# Fitting a helical minibinder to an archaeal SCP2 domain

A protein surface that mixes aromatic rings, charged side chains and exposed backbone poses a compound problem: a partner must cover the nonpolar groups while compensating polar ones for the water they lose. The site considered here, on an SCP2 domain-containing protein from a Nitrososphaeria archaeon, is such a surface.

Target sequence: MDEKIDSDQQSEPLMLYLKKKIEEYSKRPEIMEKLSGIEASVQVRPVDDKPFFLRVSGGFIEINEGELIDPLVTVIARKNDLKKLIDREADPFVYYFAGKIRVTGRVFEAAELLRILLKEIK

Starting minibinder: SEEEEAEDKLYIALFGFIELAEELREENPEKLKEAIKAYLEVKKKYPGDAKKLYEEVKKLIKKFSQ

Computed backbone of the complex, before any changes:
């Protein structure tokens, strides 16, 4: 009986929001060249949306629903908080100690992917 | 521009600071409280100055990583 409350959210799924931004980004040849040197994966687990992951390998970027077994980094937050972080409208360390985001894994190893994605997506 | 580059570096460094904070939470929670306080002071001291904030965050990461 509680599902109609959850299903009344009309906002775009976070994965689709991010996928559209990446499609615009991947049309730039200089970005595709930078991706060719990256091997990284980021698991995103919104508490109020379906989980999805980003994976870059061999210059190829993949975004799909589901969960990776051994992602390099995992990010957990509410959908709207993740949107604010993707759009750089929030300070990630402040969100962390406020309990709005959990991040686990090897963030320093994923830094090149994050810099490219967050700079161009914004 | 150098300002945009500093903003990007700062943003990524803040995610890296979270990785360190998670290690501190498990190993030394009192150091985590110190790191949070130190970051808030740096943020208050240099509002809107991404270059200064980035340099200070790098120092905090180094300080709390030993």
């Amino acid at each position: 009986m509680d599902e109609k409350i959850d299903s009344d959210q009309q906002s775009e799924p976070l994965m689709l929001y991010l996928k559209k931004k990446i499609e615009e980004y991947s049309k730039r040849p200089e970005i595709m060249e930078k991706l060719s040197g990256i091997e990284a994966s980021v698991q995103v687990r919104p508490v109020d949306d379906k989980p999805f992951f980003l994976r870059v390998s061999g210059g190829f970027i993949e975004i799909n629903e589901g969960e990776l077994i051994d992602p390099l980094v995992t990010v957990i937050a509410r959908k709207n908080d993740l949107k604010k972080l993707i759009d750089r409208e929030a300070d990630p360390f402040v969100y962390y100690f406020a309990g709005k985001i959990r991040v686990t894994g090897r963030v320093f190893e994923a830094a090149e992917l994050l810099r490219i994605l967050l700079k161009e997506i914004k | 521009s150098e300002e945009e580059e500093a903003e990007d570096k700062l943003y990524i460094a803040l995610f890296g600071f979270i990785e360190l904070a998670e290690e501190l939470r498990e190993e030394n929670p009192e150091k985590l409280k110190e790191a949070i306080k130190a970051y808030l002071e740096v943020k208050k001291k240099y509002p809107g100055d991404a270059k200064k904030l980035y340099e200070e965050v790098k120092k905090l990461i180094k300080k709390f990583s030993q």

All structures and mutational effects here come from computation, not from experiment.

The 66-residue binder engages mainly through helix 1, supported by helix 2. Residues named below with numbers above 66 belong to the target, and the rest to the binder. Each candidate is made from the working design, the best so far, and its mutations are carried forward only if it outranks that design.

## Y39W

Binder Tyr39, in helix 2, hydrogen-bonds to target Asp91 and lies against Phe93. Mutation to tryptophan is predicted to improve binding and is retained. Trp39 meets Phe97 instead, and the binder shifts, with Asp8 exchanging its salt bridge to Arg88 for one to Arg115. The larger ring may favor a better seating of the whole interface.

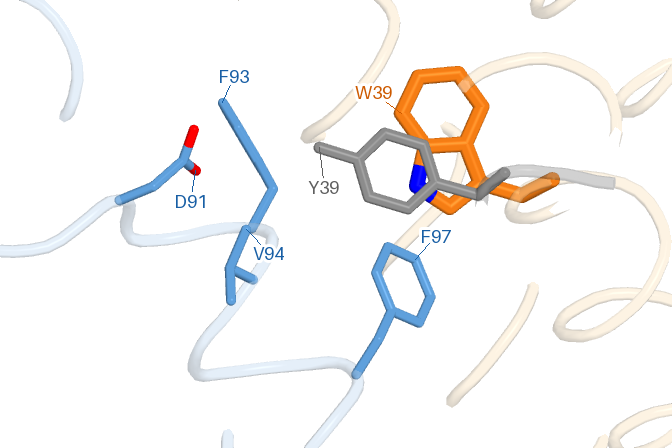
Y39W, with the old side chain in gray, the new in orange, and target Asp91, Phe93, Val94 and Phe97 in blue. Dashes in these pictures mark polar contacts in a single prediction; the discussion ignores those that don't recur across predictions.

## I12H/E22Y

In helix 1, Ile12 touches target Phe108, Ala111 and Arg115, while Glu22 hydrogen-bonds to Tyr96 and touches Val103. The double mutant ranks far lower. No reliable bound arrangement emerges, so its contacts are unknown. A polar ring in a largely nonpolar patch and the loss of a carboxylate could both contribute.

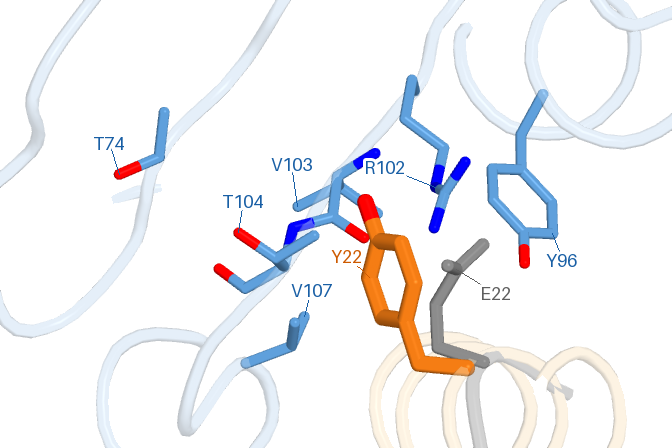
E22Y, superimposed on the earlier pose, near target Tyr96, Arg102 and Val103.

## F17Y/I36T

Phe17 in helix 1 and Ile36 in helix 2 both rest against target Phe97. Mutating them to tyrosine and threonine is predicted to be beneficial, and both changes enter the working design. Each still meets Phe97, and binder Tyr11 gains contact with Pro92, but these small differences do not clearly explain the gain.

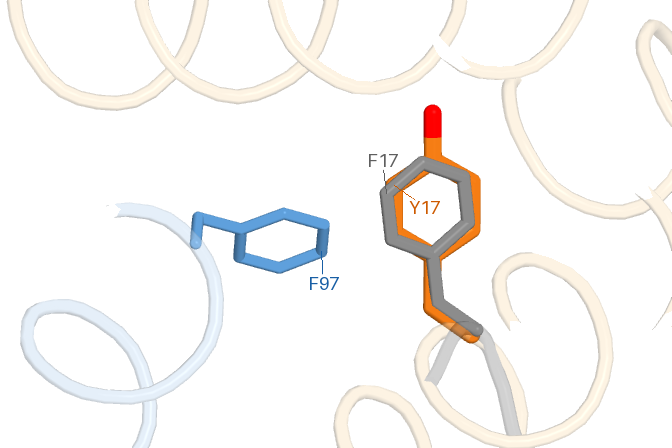
F17Y beside target Phe97.

## L14G/P47K

Leu14 in helix 1 contacts target Phe93, whereas the loop residue Pro47 has no persistent target partner. Together the mutations are predicted to be neutral and are not kept. Gly14 scarcely reaches Phe93, but new contacts elsewhere may compensate: Ala21 with Phe97, Trp39 with Phe93, and a salt bridge from Lys43 to Asp91.

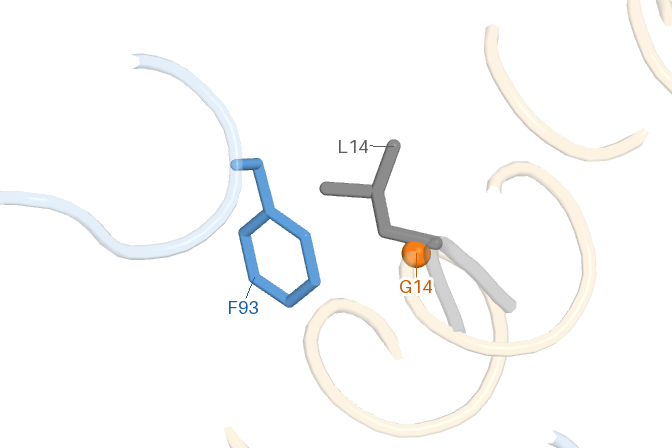
L14G beside target Phe93.

## D49N

Asp49 lies in a binder loop without lasting contact with the target. Replacing its acid with an amide leaves the ranking essentially unchanged. Asn49 also stays clear of the interface, which probably explains why the charge matters little.

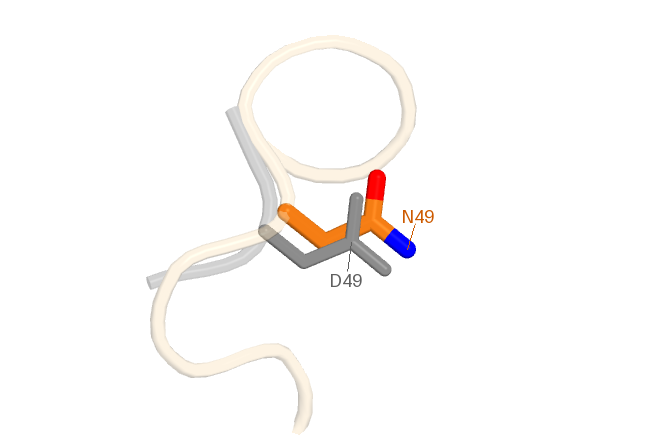
D49N, with no target residue near enough to draw.

## F15V/R25S

In helix 1, Phe15 sits among target Phe93, Val107, Ala111, Leu114 and Leu118, and Arg25 hydrogen-bonds to Tyr96. Shortening both is predicted to impair binding severely. Val15 reaches Phe108 but neither leucine, Ser25 makes no consistent contact, and the salt bridges from Glu7 and Asp8 to Lys119 disappear. An underfilled hydrophobic patch is a plausible cause, although the two mutations are not separated.

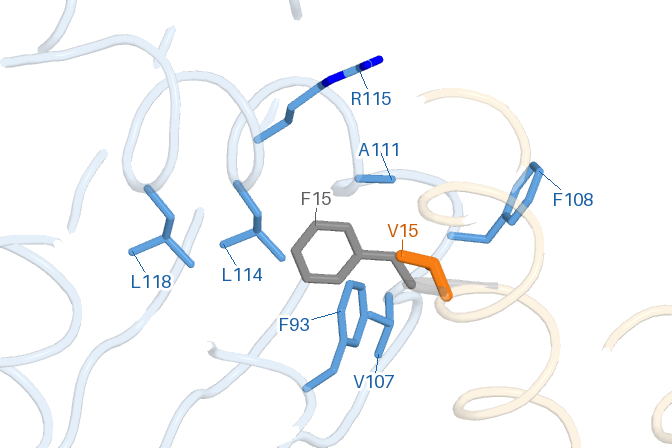
F15V among target Phe93, Val107, Phe108, Ala111, Leu114 and Leu118.

## Y11W/A21H

Tyr11 contacts target Pro92, Phe93, Arg115 and Lys119, and Ala21, farther along helix 1, touches Tyr96. The pair of mutations is predicted to stabilize the complex and is carried forward. Trp11 keeps those partners and adds Leu118, while His21 hydrogen-bonds to Tyr96 and reaches Phe97, which Thr36 no longer touches. Broader nonpolar coverage, the new hydrogen bond or both may be responsible.

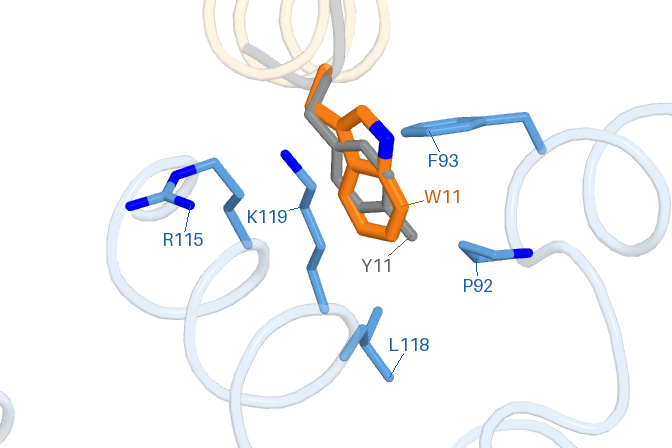
Y11W with target Pro92, Phe93, Arg115, Leu118 and Lys119.

## Y17R/E19K

Tyr17 rests on target Phe97. Nearby in helix 1, Glu19 lies against Arg106 and hydrogen-bonds to the backbone of Val107 and Phe108. With both made basic, the candidate is a much poorer predicted binder. Arg17 still meets Phe97, but Lys19 disengages and Trp39 loses Phe97. Lysine cannot accept hydrogen bonds from backbone amides as a carboxylate can, which likely explains part of the loss.

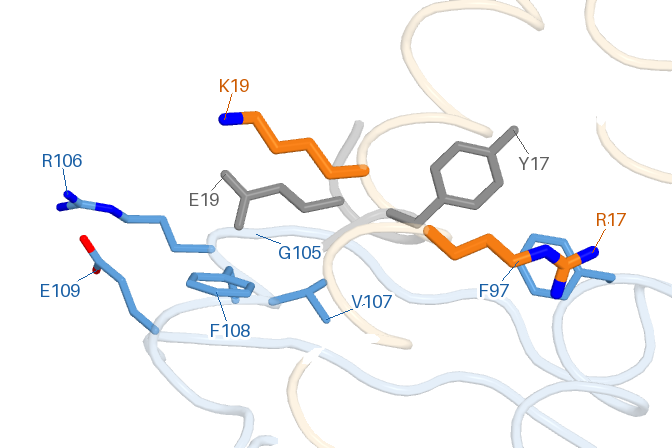
Y17R/E19K with target Phe97, Arg106, Val107 and Phe108.

## D8S/K43R

Asp8 in helix 1 forms salt bridges with target Arg115 and Lys119 but also lies near Glu120, while Lys43 in helix 2 only grazes Val94. The mutations are predicted to be neutral. Ser8 still touches Arg115, and Arg43 remains marginal. Relief of repulsion from Glu120 may offset the lost salt bridges.

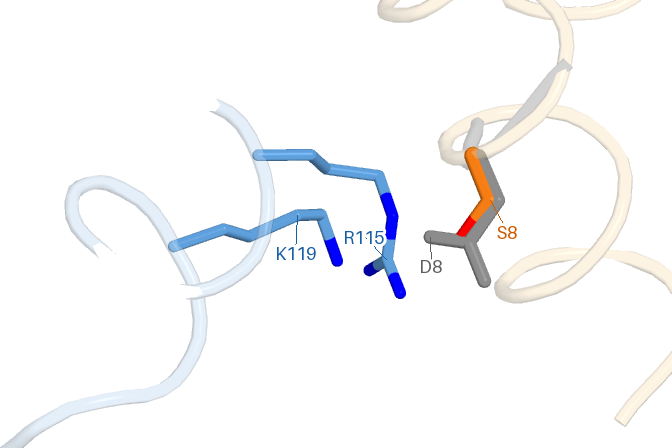
D8S beside target Arg115 and Lys119.

## L14K/G16D

Leu14 leans on target Phe93, and Gly16, also in helix 1, just brushes Phe108. Introducing charges at both is predicted to be strongly deleterious. Lys14 pairs with Asp91 and Asp16 with Arg115, yet Glu7 loses Lys119 and Phe15 loses Arg115. The new salt bridges may fail to repay the cost of desolvating the charges and disturbing their neighbors.

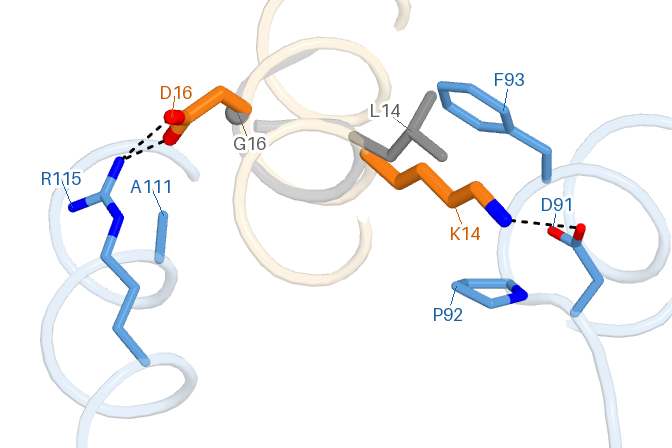
L14K/G16D, with the old binder superimposed on the new pose, near target Asp91, Phe93 and Arg115.

## I18Y/R25M

Ile18, in the middle of the helix 1 interface, contacts target Phe93, Tyr96 and Phe97, and Arg25 now lies against the like-charged Arg102. This candidate ranks far below the working design. It cannot be placed on the target with confidence. Tyrosine may crowd the aromatic cluster, though an effect of Met25 cannot be excluded.

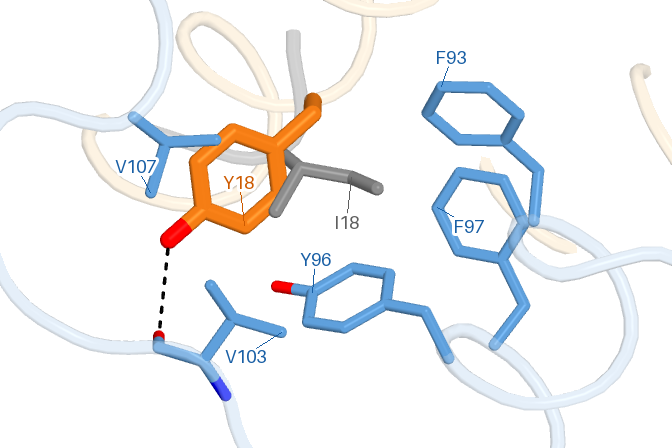
I18Y with target Phe93, Tyr96, Phe97, Val103 and Val107.

## E19F/K43M

Glu19 hydrogen-bonds to the target backbone at Val107 and Phe108, while Lys43 hardly reaches Val94. Making both nonpolar is predicted to destabilize the complex greatly. Phe19 only skims Val107, and Met43 is as peripheral as the lysine. As with Lys19, loss of the backbone hydrogen bonds is the likeliest cause.

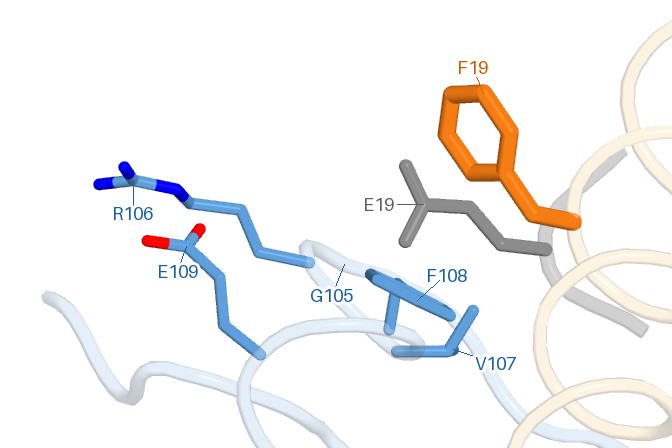
E19F beside the target segment from Gly105 to Glu109.

## I12V/F15L

Ile12 touches target Phe108, Ala111 and Arg115, and Phe15 touches Phe93, Val107, Ala111, Leu114 and Arg115. Trimming both gives a far poorer predicted binder. Val12 keeps only Phe108, Leu15 loses Arg115, and the salt bridges to Lys119 break. Trp11 gains contacts with Ala111 and Leu114, suggesting that the helix settles differently around the smaller side chains.

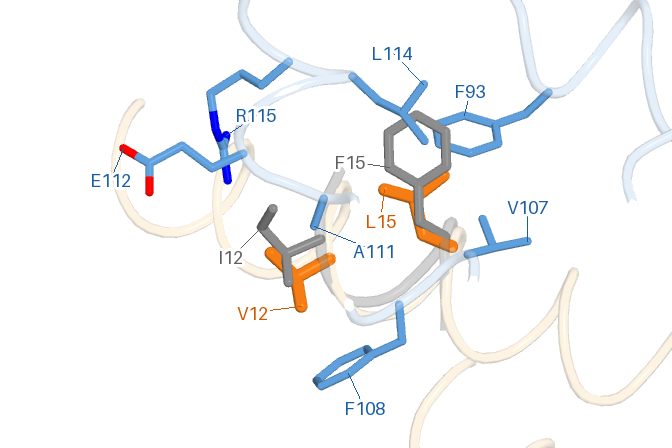
I12V/F15L among target Phe93, Phe108, Ala111, Leu114 and Arg115.

## F15L/W39L

Phe15 occupies the patch between target Phe93 and Leu114, and Trp39 lies on Phe97. Leucine at both positions is predicted to weaken binding sharply. Leu39 preserves the Phe97 contact, but Leu15 loses Leu114 and Arg115, and Asp8 no longer pairs with Lys119. The recurring pattern suggests that position 15 needs its large ring, although no candidate changes it alone.

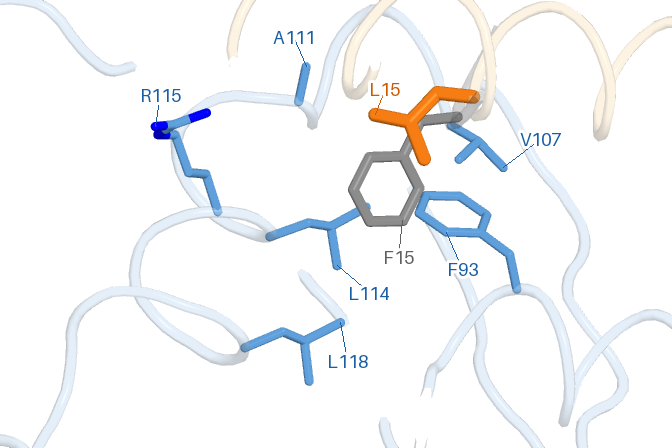
F15L among target Phe93, Val107, Ala111, Leu114 and Arg115.

## E22Y

Glu22 hydrogen-bonds to target Tyr96, touches Val103 and forms a salt bridge with Arg102. Tyrosine here is predicted to impair binding. Tyr22 contacts Val103 and Thr104 and makes a backbone hydrogen bond with Tyr96, but these apparently do not replace the carboxylate's interactions. The penalty is milder than for I12H/E22Y, hinting that His12 adds to that loss, though the working designs differ.

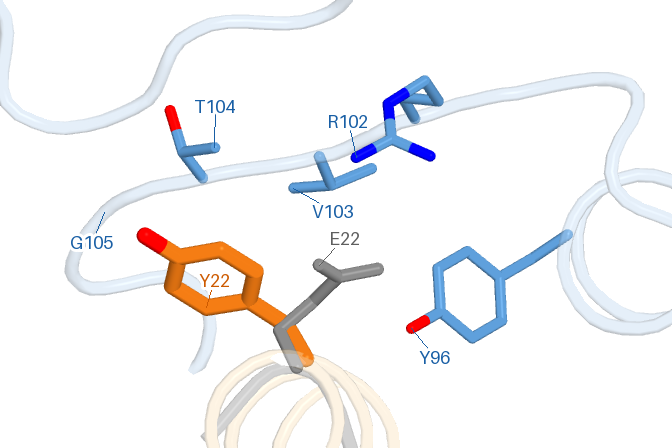
E22Y with target Tyr96, Arg102, Val103 and Thr104.

## D8N/I12V

Asp8 pairs with target Arg115 and Lys119, and Ile12 meets Phe108, Ala111 and Arg115. The candidate ranks about level with the working design and is not adopted. Asn8 hydrogen-bonds to both basic residues, and Val12 retains Phe108 and Ala111, which seems sufficient. This tolerance of valine points to Leu15 as the main liability in I12V/F15L.

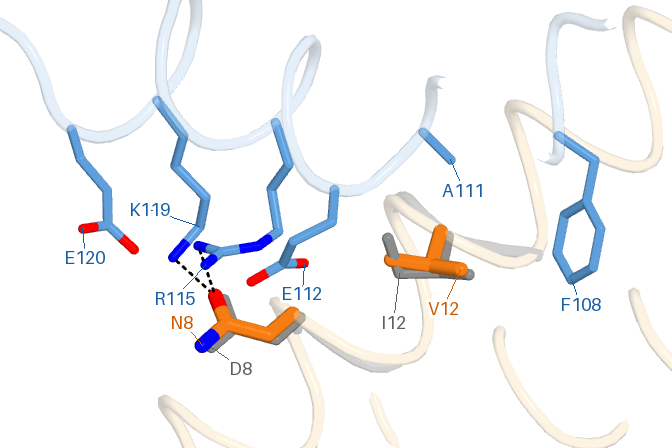
D8N/I12V with target Phe108, Ala111, Arg115, Lys119 and Glu120.

## The final design: Y11W/F17Y/A21H/I36T/Y39W

The best design combines Y39W, F17Y/I36T and Y11W/A21H. It ranks far above the starting binder, and its interface is modelled with confidence.

Final sequence: SEEEEAEDKLWIALFGYIELHEELREENPEKLKEATKAWLEVKKKYPGDAKKLYEEVKKLIKKFSQ

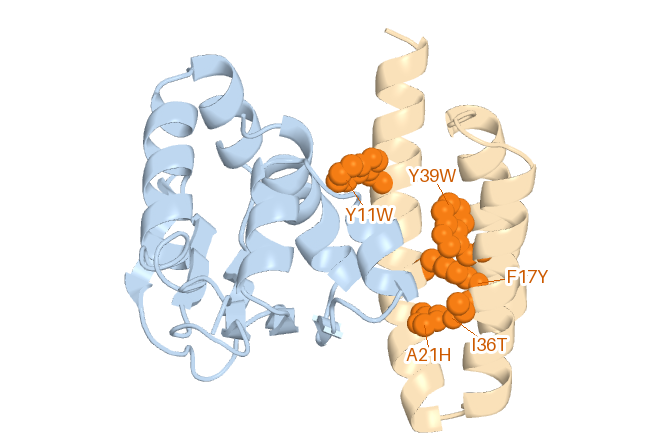
The final complex, with the target in pale blue, the binder in pale orange and the mutated side chains as orange spheres.

The predictions favor a nonpolar face on helix 1, with Trp11, Ile12 and Phe15 covering target Phe93 and the helix from Val107 to Lys119, and Ile18 fitting among Phe93, Tyr96 and Phe97. Rings at binder positions 17, 21 and 39 surround Phe97, with His21 also hydrogen-bonding to Tyr96. Carboxylates are favored at position 19, facing the backbone of Val107 and Phe108, and at position 22, facing Tyr96 and Arg102.

Small neutral polar residues at position 8, valine at 12, glycine at 14 and the loop mutations tried all appear tolerated. The predictions disfavor shrinking Phe15, replacing Glu19 or Glu22, placing histidine at 12 or tyrosine at 18, and charging positions 14 and 16 together, even though salt bridges result. Most of these preferences are inferred from paired mutations, so those at positions 22 and 39, each changed alone, are the most securely assigned.